# Nanobody design against ThiS

The target is the bacterial thiamine biosynthesis protein ThiS.

Target sequence: MKDRRTYMVKINGEEKEIAGKNLLEYLKEAGFEPERVVVERNLDIIPKDGLGNTIIQDEDVIEVLRFVGGG

Starting nanobody, numbered sequentially: QVQLVESGGGSVQAGGSLRLSCAASGSIFRIKLMGWFRQAPGKEREGVAALVTSSGDTYYANSVKGRFTVSLDNAKNTVYLQMNSLKPEDTALYYCAARAFLTGDLSEPKSYEYWGQGTQVTVSA

Predicted starting complex, target first:
Amino acid sequence: MKDRRTYMVKINGEEKEIAGKNLLEYLKEAGFEPERVVVERNLDIIPKDGLGNTIIQDEDVIEVLRFVGGG
Amino acid sequence: QVQLVESGGGSVQAGGSLRLSCAASGSIFRIKLMGWFRQAPGKEREGVAALVTSSGDTYYANSVKGRFTVSLDNAKNTVYLQMNSLKPEDTALYYCAARAFLTGDLSEPKSYEYWGQGTQVTVSA
Repeated sequence: MKDRRTYMVKINGEEKEIAGKNLLEYLKEAGFEPERVVVERNLDIIPKDGLGNTIIQDEDVIEVLRFVGGG
Repeated sequence: QVQLVESGGGSVQAGGSLRLSCAASGSIFRIKLMGWFRQAPGKEREGVAALVTSSGDTYYANSVKGRFTVSLDNAKNTVYLQMNSLKPEDTALYYCAARAFLTGDLSEPKSYEYWGQGTQVTVSA
């Protein structure tokens, strides 16, 4: 009975069916280096030490921004 | 408006240490990220380190990781860059920068709204 938008999460503007996943584990699966990113979830920055305690929720809008630096 | 003033630059022999300071003033309550950039002669400005003001989380370029430490003194609204084990290739003009919005790459200079005038660091062999 739920529509596609109810189960959709946006990560860097792309829709993903990842509600219920642990945010830290998702970042590792997706190929991000958690120590090198800033994560903004629904306009709030999630501290690095809070990533493992964050469960991605339906309708979340998440921005993952890398720091590359040097070179 | 935000004003950034760097200090602490100077000359040091390889293996030495320096501590840079960046005092922030003005409308600083909206600043989410503060960073350090550097520009050596003939090179483009590059990201060195950054700090998220709300969490204290830090980020470093691979070339300085383990040698440089960025930190924030909230009471003084001052960001520091502790530079240890300095090498001649660290010679550059160092800039403090700040941004209120988290868009684009965190190490991309054009994504930063506010800049200091820079402080020179020279590391001799």

Every structure and binding effect described here is a computational prediction, not a measurement.

## CDR3 beside target R66

Problem 1. What happens to binding when the starting nanobody, the first parent, receives T103R and D105E in CDR3?

Solution. It likely goes up, and this variant becomes the parent. D105 only grazes the target, whereas the longer E105 forms a salt bridge and a backbone hydrogen bond with target R66 and packs against V68. Position 103 stays peripheral, and framework contacts with target G69 and G70 disappear. Glutamate's reach plausibly helps, although neither mutation is tested alone.

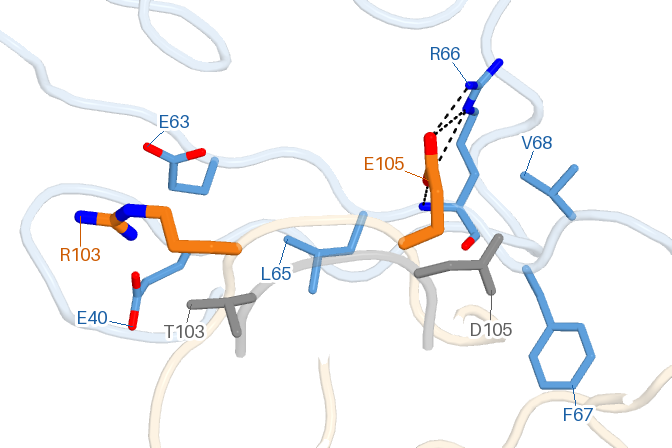
D105E and T103R near target L65, R66 and V68, with old side chains gray, new ones orange and target residues blue. Throughout, dashed lines are the polar contacts of just the one model drawn; the discussion ignores those that don't recur across predictions.

## CDR2 and its neighboring loops

Problem 2. How should the CDR2 variant S55K rank against the parent?

Solution. Below it in predicted binding. S55 rests against target P47; lysine keeps that contact and adds I45. The contacts do not explain the decline, though a long, charged side chain may suit these nonpolar neighbors poorly.

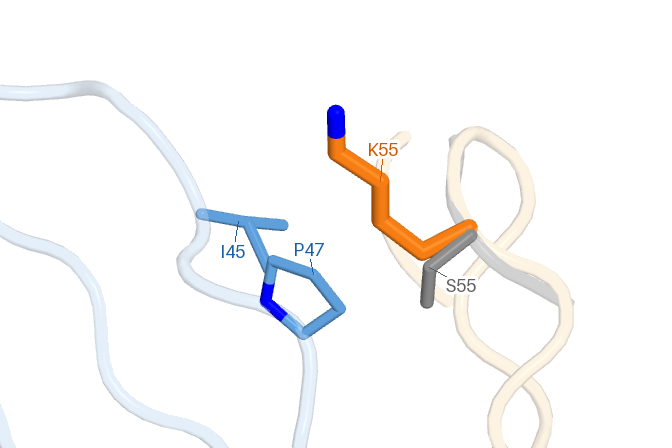
S55K beside target I45 and P47.

Problem 3. Is a variant with L33Q in CDR1, S54V and T58I in CDR2, and L106F in CDR3 a stronger binder than the parent?

Solution. No, it is predicted to be far weaker, with no reliable bound structure. In the parent, L33 and S54 scarcely reach the target, while T58's backbone bonds to target K48. L106 nestles among target V38, L65, R66 and F67, where a rigid ring might not fit, but the cause is not isolated.

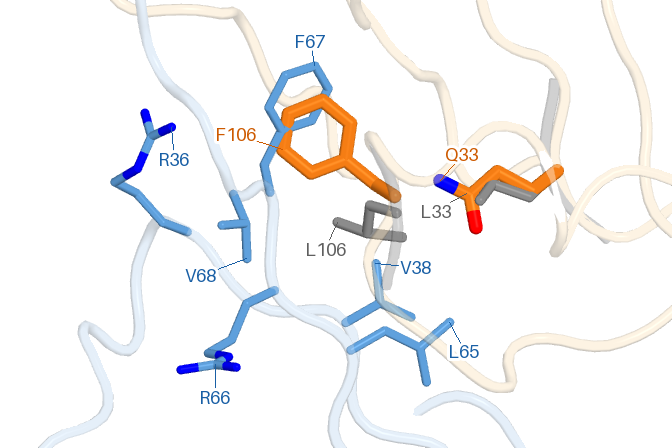
L106F and L33Q, overlaid on the parent's pose, near target V38, L65 and F67.

Problem 4. Is the nanobody a worse binder after K32R in CDR1, T58S, Y59F and G104P?

Solution. Yes, it is expected to bind worse. Y59 spans target R36, V37, V38, K48 and F67 and hydrogen-bonds to V37's backbone. Phenylalanine, lacking the hydroxyl, loses that bond and keeps only V38 and F67 from this group. S58 loses the bond to target K48, and R32 keeps the salt bridge to target E40 but leaves I45. New backbone bonds, including P104's to target R66, apparently do not compensate.

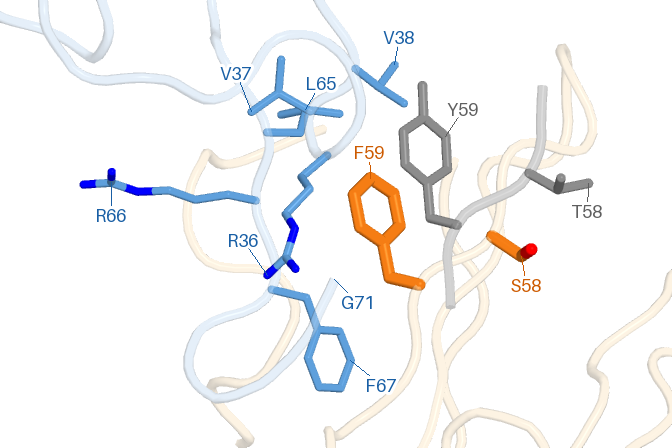
Y59F and T58S near target V37, V38, F67 and G71.

Problem 5. What happens to binding with S54D and Y59G?

Solution. It likely drops sharply, and no convincing complex emerges. Glycine removes the tyrosine's broad packing surface and its hydrogen bond. That seems more consequential than changing S54, which only brushes target I45, but the two effects cannot be separated.

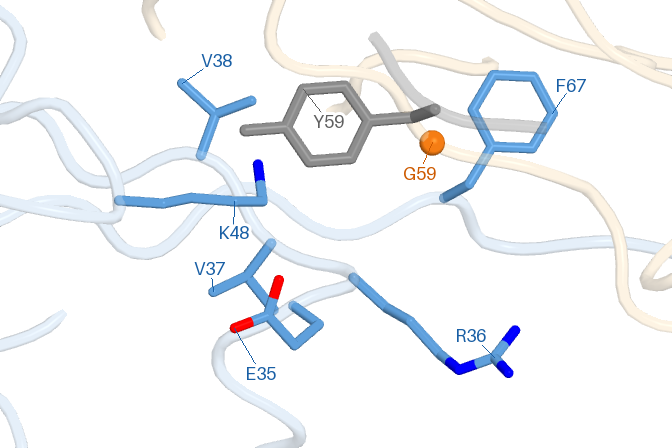
Y59G near target R36, V37, V38, K48 and F67.

## CDR3 and the target's C-terminal tail

Problem 6. How should S107A rank against the parent?

Solution. About level in predicted binding, so the parent stays. Alanine still packs against target F67 but lacks serine's hydrogen bond to the V68 backbone. That bond seems to contribute little here.

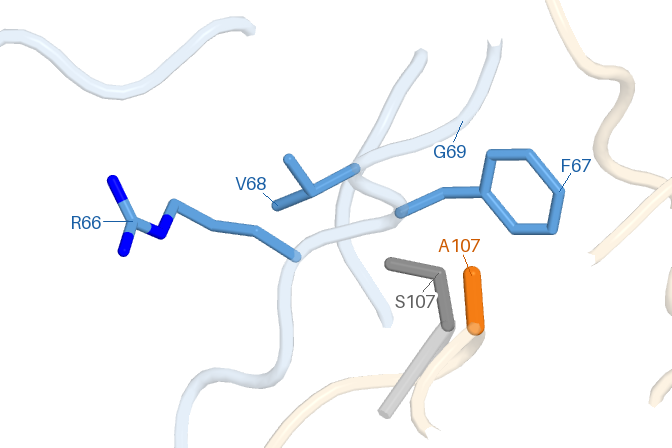
S107A beside target F67 and V68.

Problem 7. Is the variant with K32Q, R103P, G104L and S107D a stronger binder than the parent?

Solution. No, it is modelled as much weaker. Neutral Q32 gives up the salt bridge to target E40 and most contact with I45. D107 hydrogen-bonds to the target backbone at V68 and G69, and L104 to that of R66, but E105 loses its packing and hydrogen bond with R66. Proline at 103 and the loss of flexible G104 may distort CDR3.

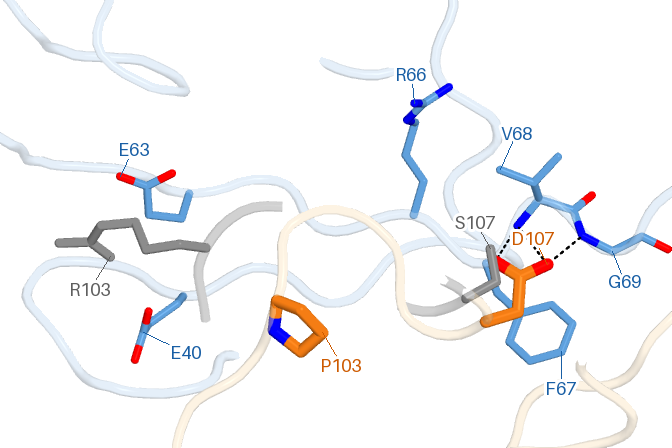
S107D and R103P near target E40, R66, V68 and G69.

Problem 8. Is the nanobody a worse binder after S55R, D57S, Y59H and L102Y?

Solution. Yes, it is predicted to bind far worse, without a dependable pose. All four positions touch the target in the parent: S55 at P47, D57 at K48, Y59 around V37, and L102 at E40, I45 and L65. Any of these changes could be responsible.

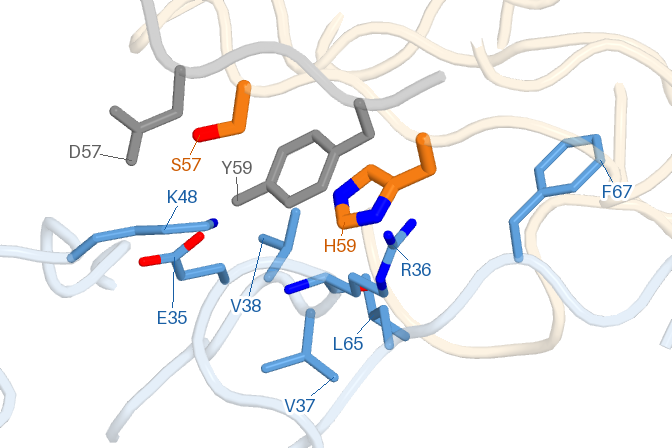
Y59H and D57S near target V37, V38, K48 and F67.

Problem 9. What happens to binding with E105Y?

Solution. It likely rises, making this the new parent. Tyrosine trades the salt bridge with target R66 for packing along F67, V68 and G69, while binder S107 moves its hydrogen bonding from target V68 to F67. A ring covering this nonpolar stretch can apparently more than replace the charge pair.

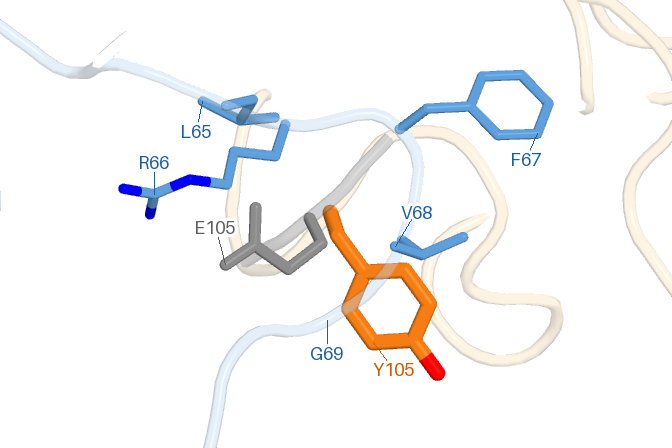
E105Y beside target R66, F67, V68 and G69.

Problem 10. How should the variant with K32R and S107D rank against the parent?

Solution. Roughly level in computed binding, and it is not kept. Arginine reproduces lysine's contacts with target E40, L43 and I45. D107 bonds to the target backbone at V68 and G69 instead of F67, so one set of bonds may simply replace another.

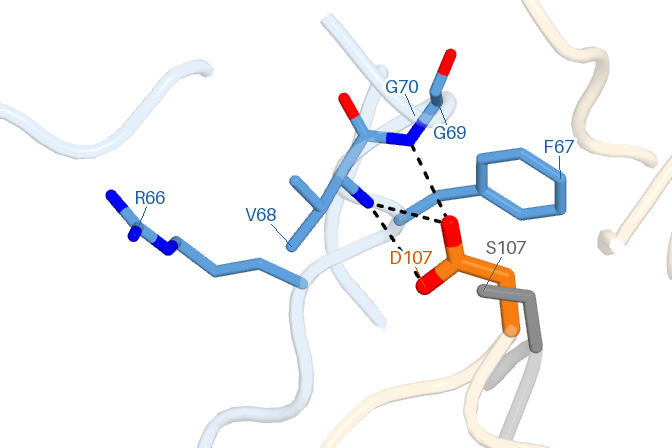
S107D beside target F67, V68 and G69.

## From target K48 across to L65

Problem 11. Is D57Y a stronger binder than the parent?

Solution. No, this single CDR2 mutation is predicted to weaken binding greatly and leaves no credible pose. D57 packs against target K48 and hydrogen-bonds to its backbone. A short carboxylate suits that arrangement, and a bulky ring probably cannot reproduce it.

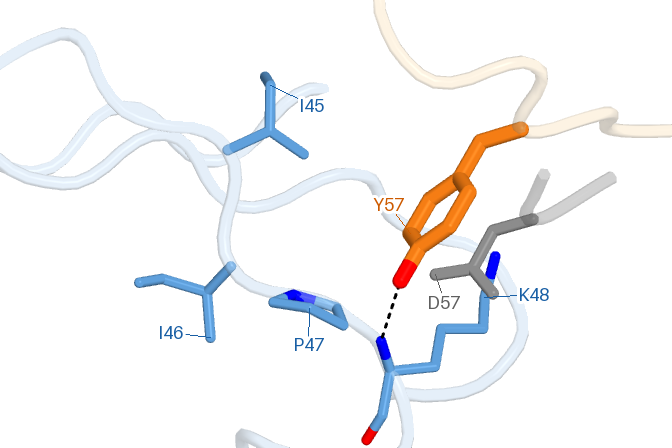
D57Y near target P47 and K48.

Problem 12. Is the nanobody a worse binder after K32R, R99M, Y105E and S107D?

Solution. No, it is expected to bind better and becomes the parent. In CDR3, R99 hardly meets target L65, whereas nonpolar M99 packs against it. E105 restores the salt bridge to target R66, and D107 bonds to the backbone of V68 and G69. R32 keeps only its contact with target I45.

Methionine is an appealing explanation, since K32R with S107D changes little in trial 10 and tyrosine beats glutamate in trial 9. However, R99M is never tested alone, and the mutations may depend on one another.

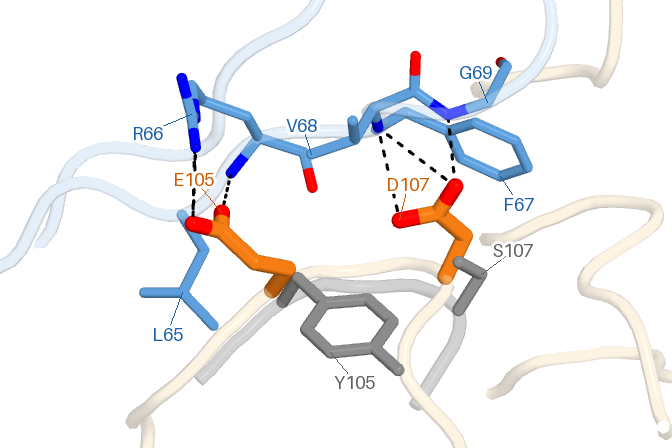
Y105E and S107D near target R66, F67, V68 and G69.

Problem 13. What happens to binding with F29Y in CDR1 and S55T?

Solution. It likely stays put, and the parent is retained. Neither aromatic residue at 29 makes lasting contact with the target. Threonine sits against target P47 as serine does, consistent with a preference for small side chains at 55.

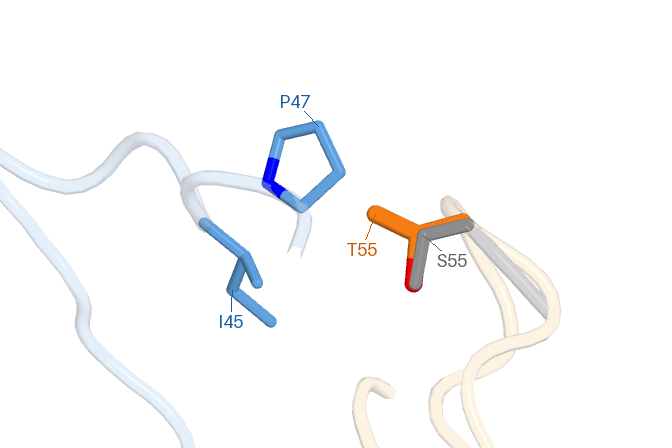
S55T near target I45 and P47.

## The surface around target F67

Problem 14. How should D107I rank against the parent?

Solution. Below it, by prediction. Isoleucine still packs against target F67 and V68 but cannot make aspartate's bonds to the V68 and G69 backbone. Binder A61 also loses contact with target F67, and E105 with V68. Because alanine is tolerated in an earlier parent, branched bulk may matter as well as the missing bonds.

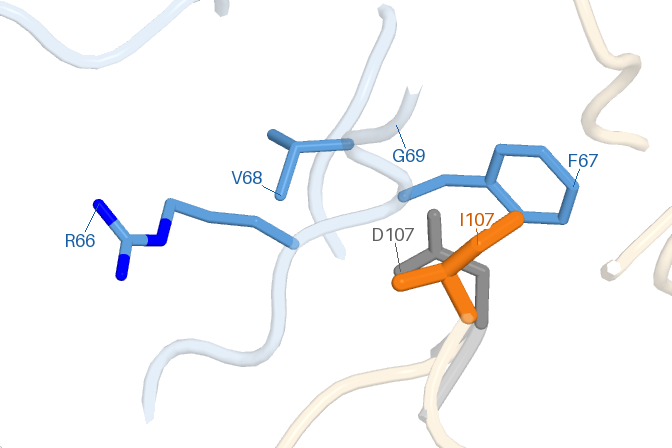
D107I beside target F67, V68 and G69.

Problem 15. Is the variant with Y59D, L102I, E105L and D107N a stronger binder than the parent?

Solution. No, it is likely weaker. D59 gains a salt bridge to target R36 but abandons V37, V38 and K48. L105 loses every link to target R66, N107 loses the bond to G69, and I102 keeps leucine's contacts. The new charge pair seems insufficient to cover these losses.

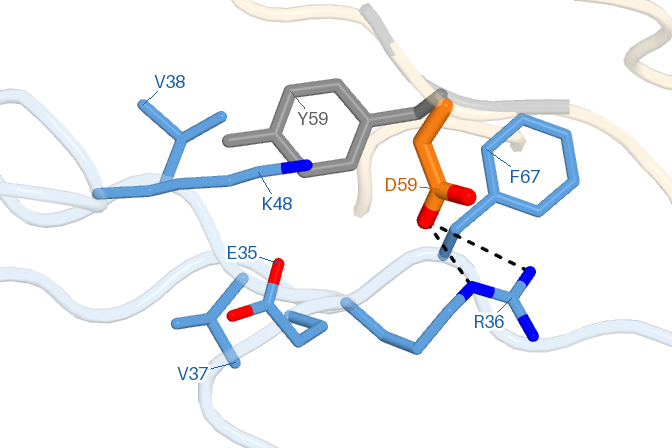
Y59D near target R36, V37, V38 and F67.

Problem 16. Is the nanobody a worse binder after L106D?

Solution. Yes, it is predicted to bind much worse. Aspartate keeps the backbone bond to target R66 and the contact with F67, and adds a bond to V68, but no longer packs against V38, L65 or R66. Binder E105 also loses some hold on R66. Replacing leucine with a charge on this hydrophobic patch probably costs more than a hydrogen bond returns.

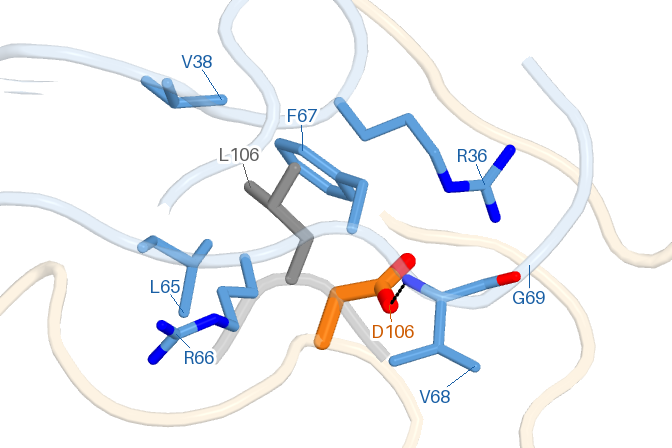
L106D among target V38, L65, R66 and F67.

Problem 17. What happens to binding with T53V in CDR2, L102E, E105N and D107Y?

Solution. It likely falls steeply, with no trustworthy bound structure. T53 has no stable target contact in the parent. L102E puts a negative charge where leucine meets target E40, I45 and L65, E105N removes the charge paired with target R66, and D107Y adds bulk beside the tail. Each could contribute.

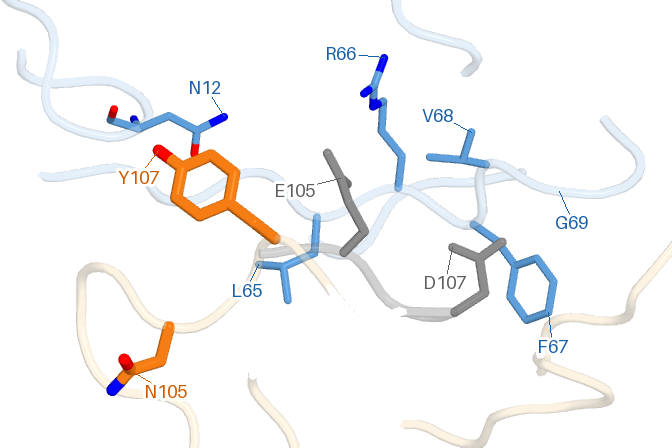
D107Y and E105N, overlaid on the parent's pose, near target R66, F67 and V68.

Problem 18. How should the variant with T58Y, Y59F, E105N and L106E rank against the parent?

Solution. Far below it in predicted binding. The pose shifts: Y58 leaves target K48 for G71, F59 retains only F67, and N105 loses R66. E106 bonds to the target's tail but gives up V38 and L65. Binder L102 gains backbone bonds to target V64 and L65, which apparently cannot offset the lost packing.

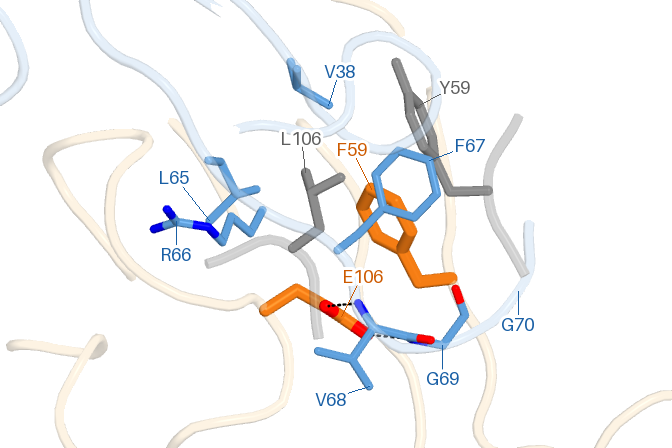
L106E and Y59F near target V38, L65, F67 and V68.

## What ThiS wants from a binder

The best design comes from trial 12. It carries K32R, R99M, T103R, D105E and S107D relative to the start and is predicted to bind far better, with a confidently modelled interface.

Final sequence: QVQLVESGGGSVQAGGSLRLSCAASGSIFRIRLMGWFRQAPGKEREGVAALVTSSGDTYYANSVKGRFTVSLDNAKNTVYLQMNSLKPEDTALYYCAAMAFLRGELDEPKSYEYWGQGTQVTVSA

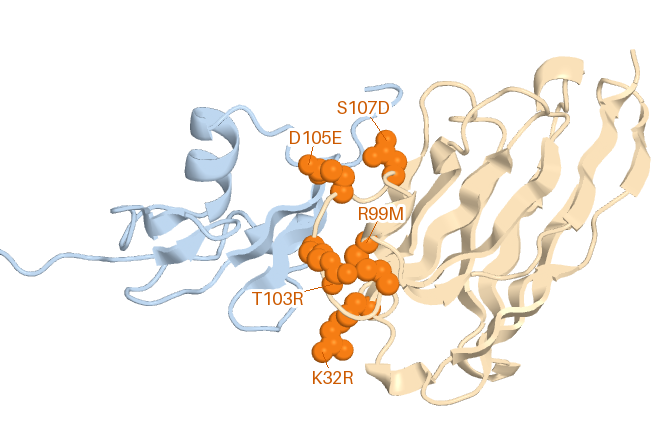
The final complex, with the target pale blue, the binder pale orange and side chains that differ from the start as orange spheres.

The predictions favor a hydrophobic center on target V38, I45, L65 and F67, covered by binder V52, Y59, L102 and L106, with M99 a plausible addition. Single mutations give the clearest support to leucine at 106 and aspartate at 57, which meets target K48. Tyrosine at 59 supplies both a ring and a hydroxyl, and every variant replacing it fares worse, though always with other mutations.

At the edges, the predictions allow lysine or arginine at 32 and favor a small residue at 55. Position 105 can take glutamate to pair with target R66 or tyrosine to cover the tail, while 107 suits a small or short polar side chain. They argue against acids at 106, a bulky ring at 57, long positive residues at 55, isoleucine at 107, and trading central packing for extra polar contacts.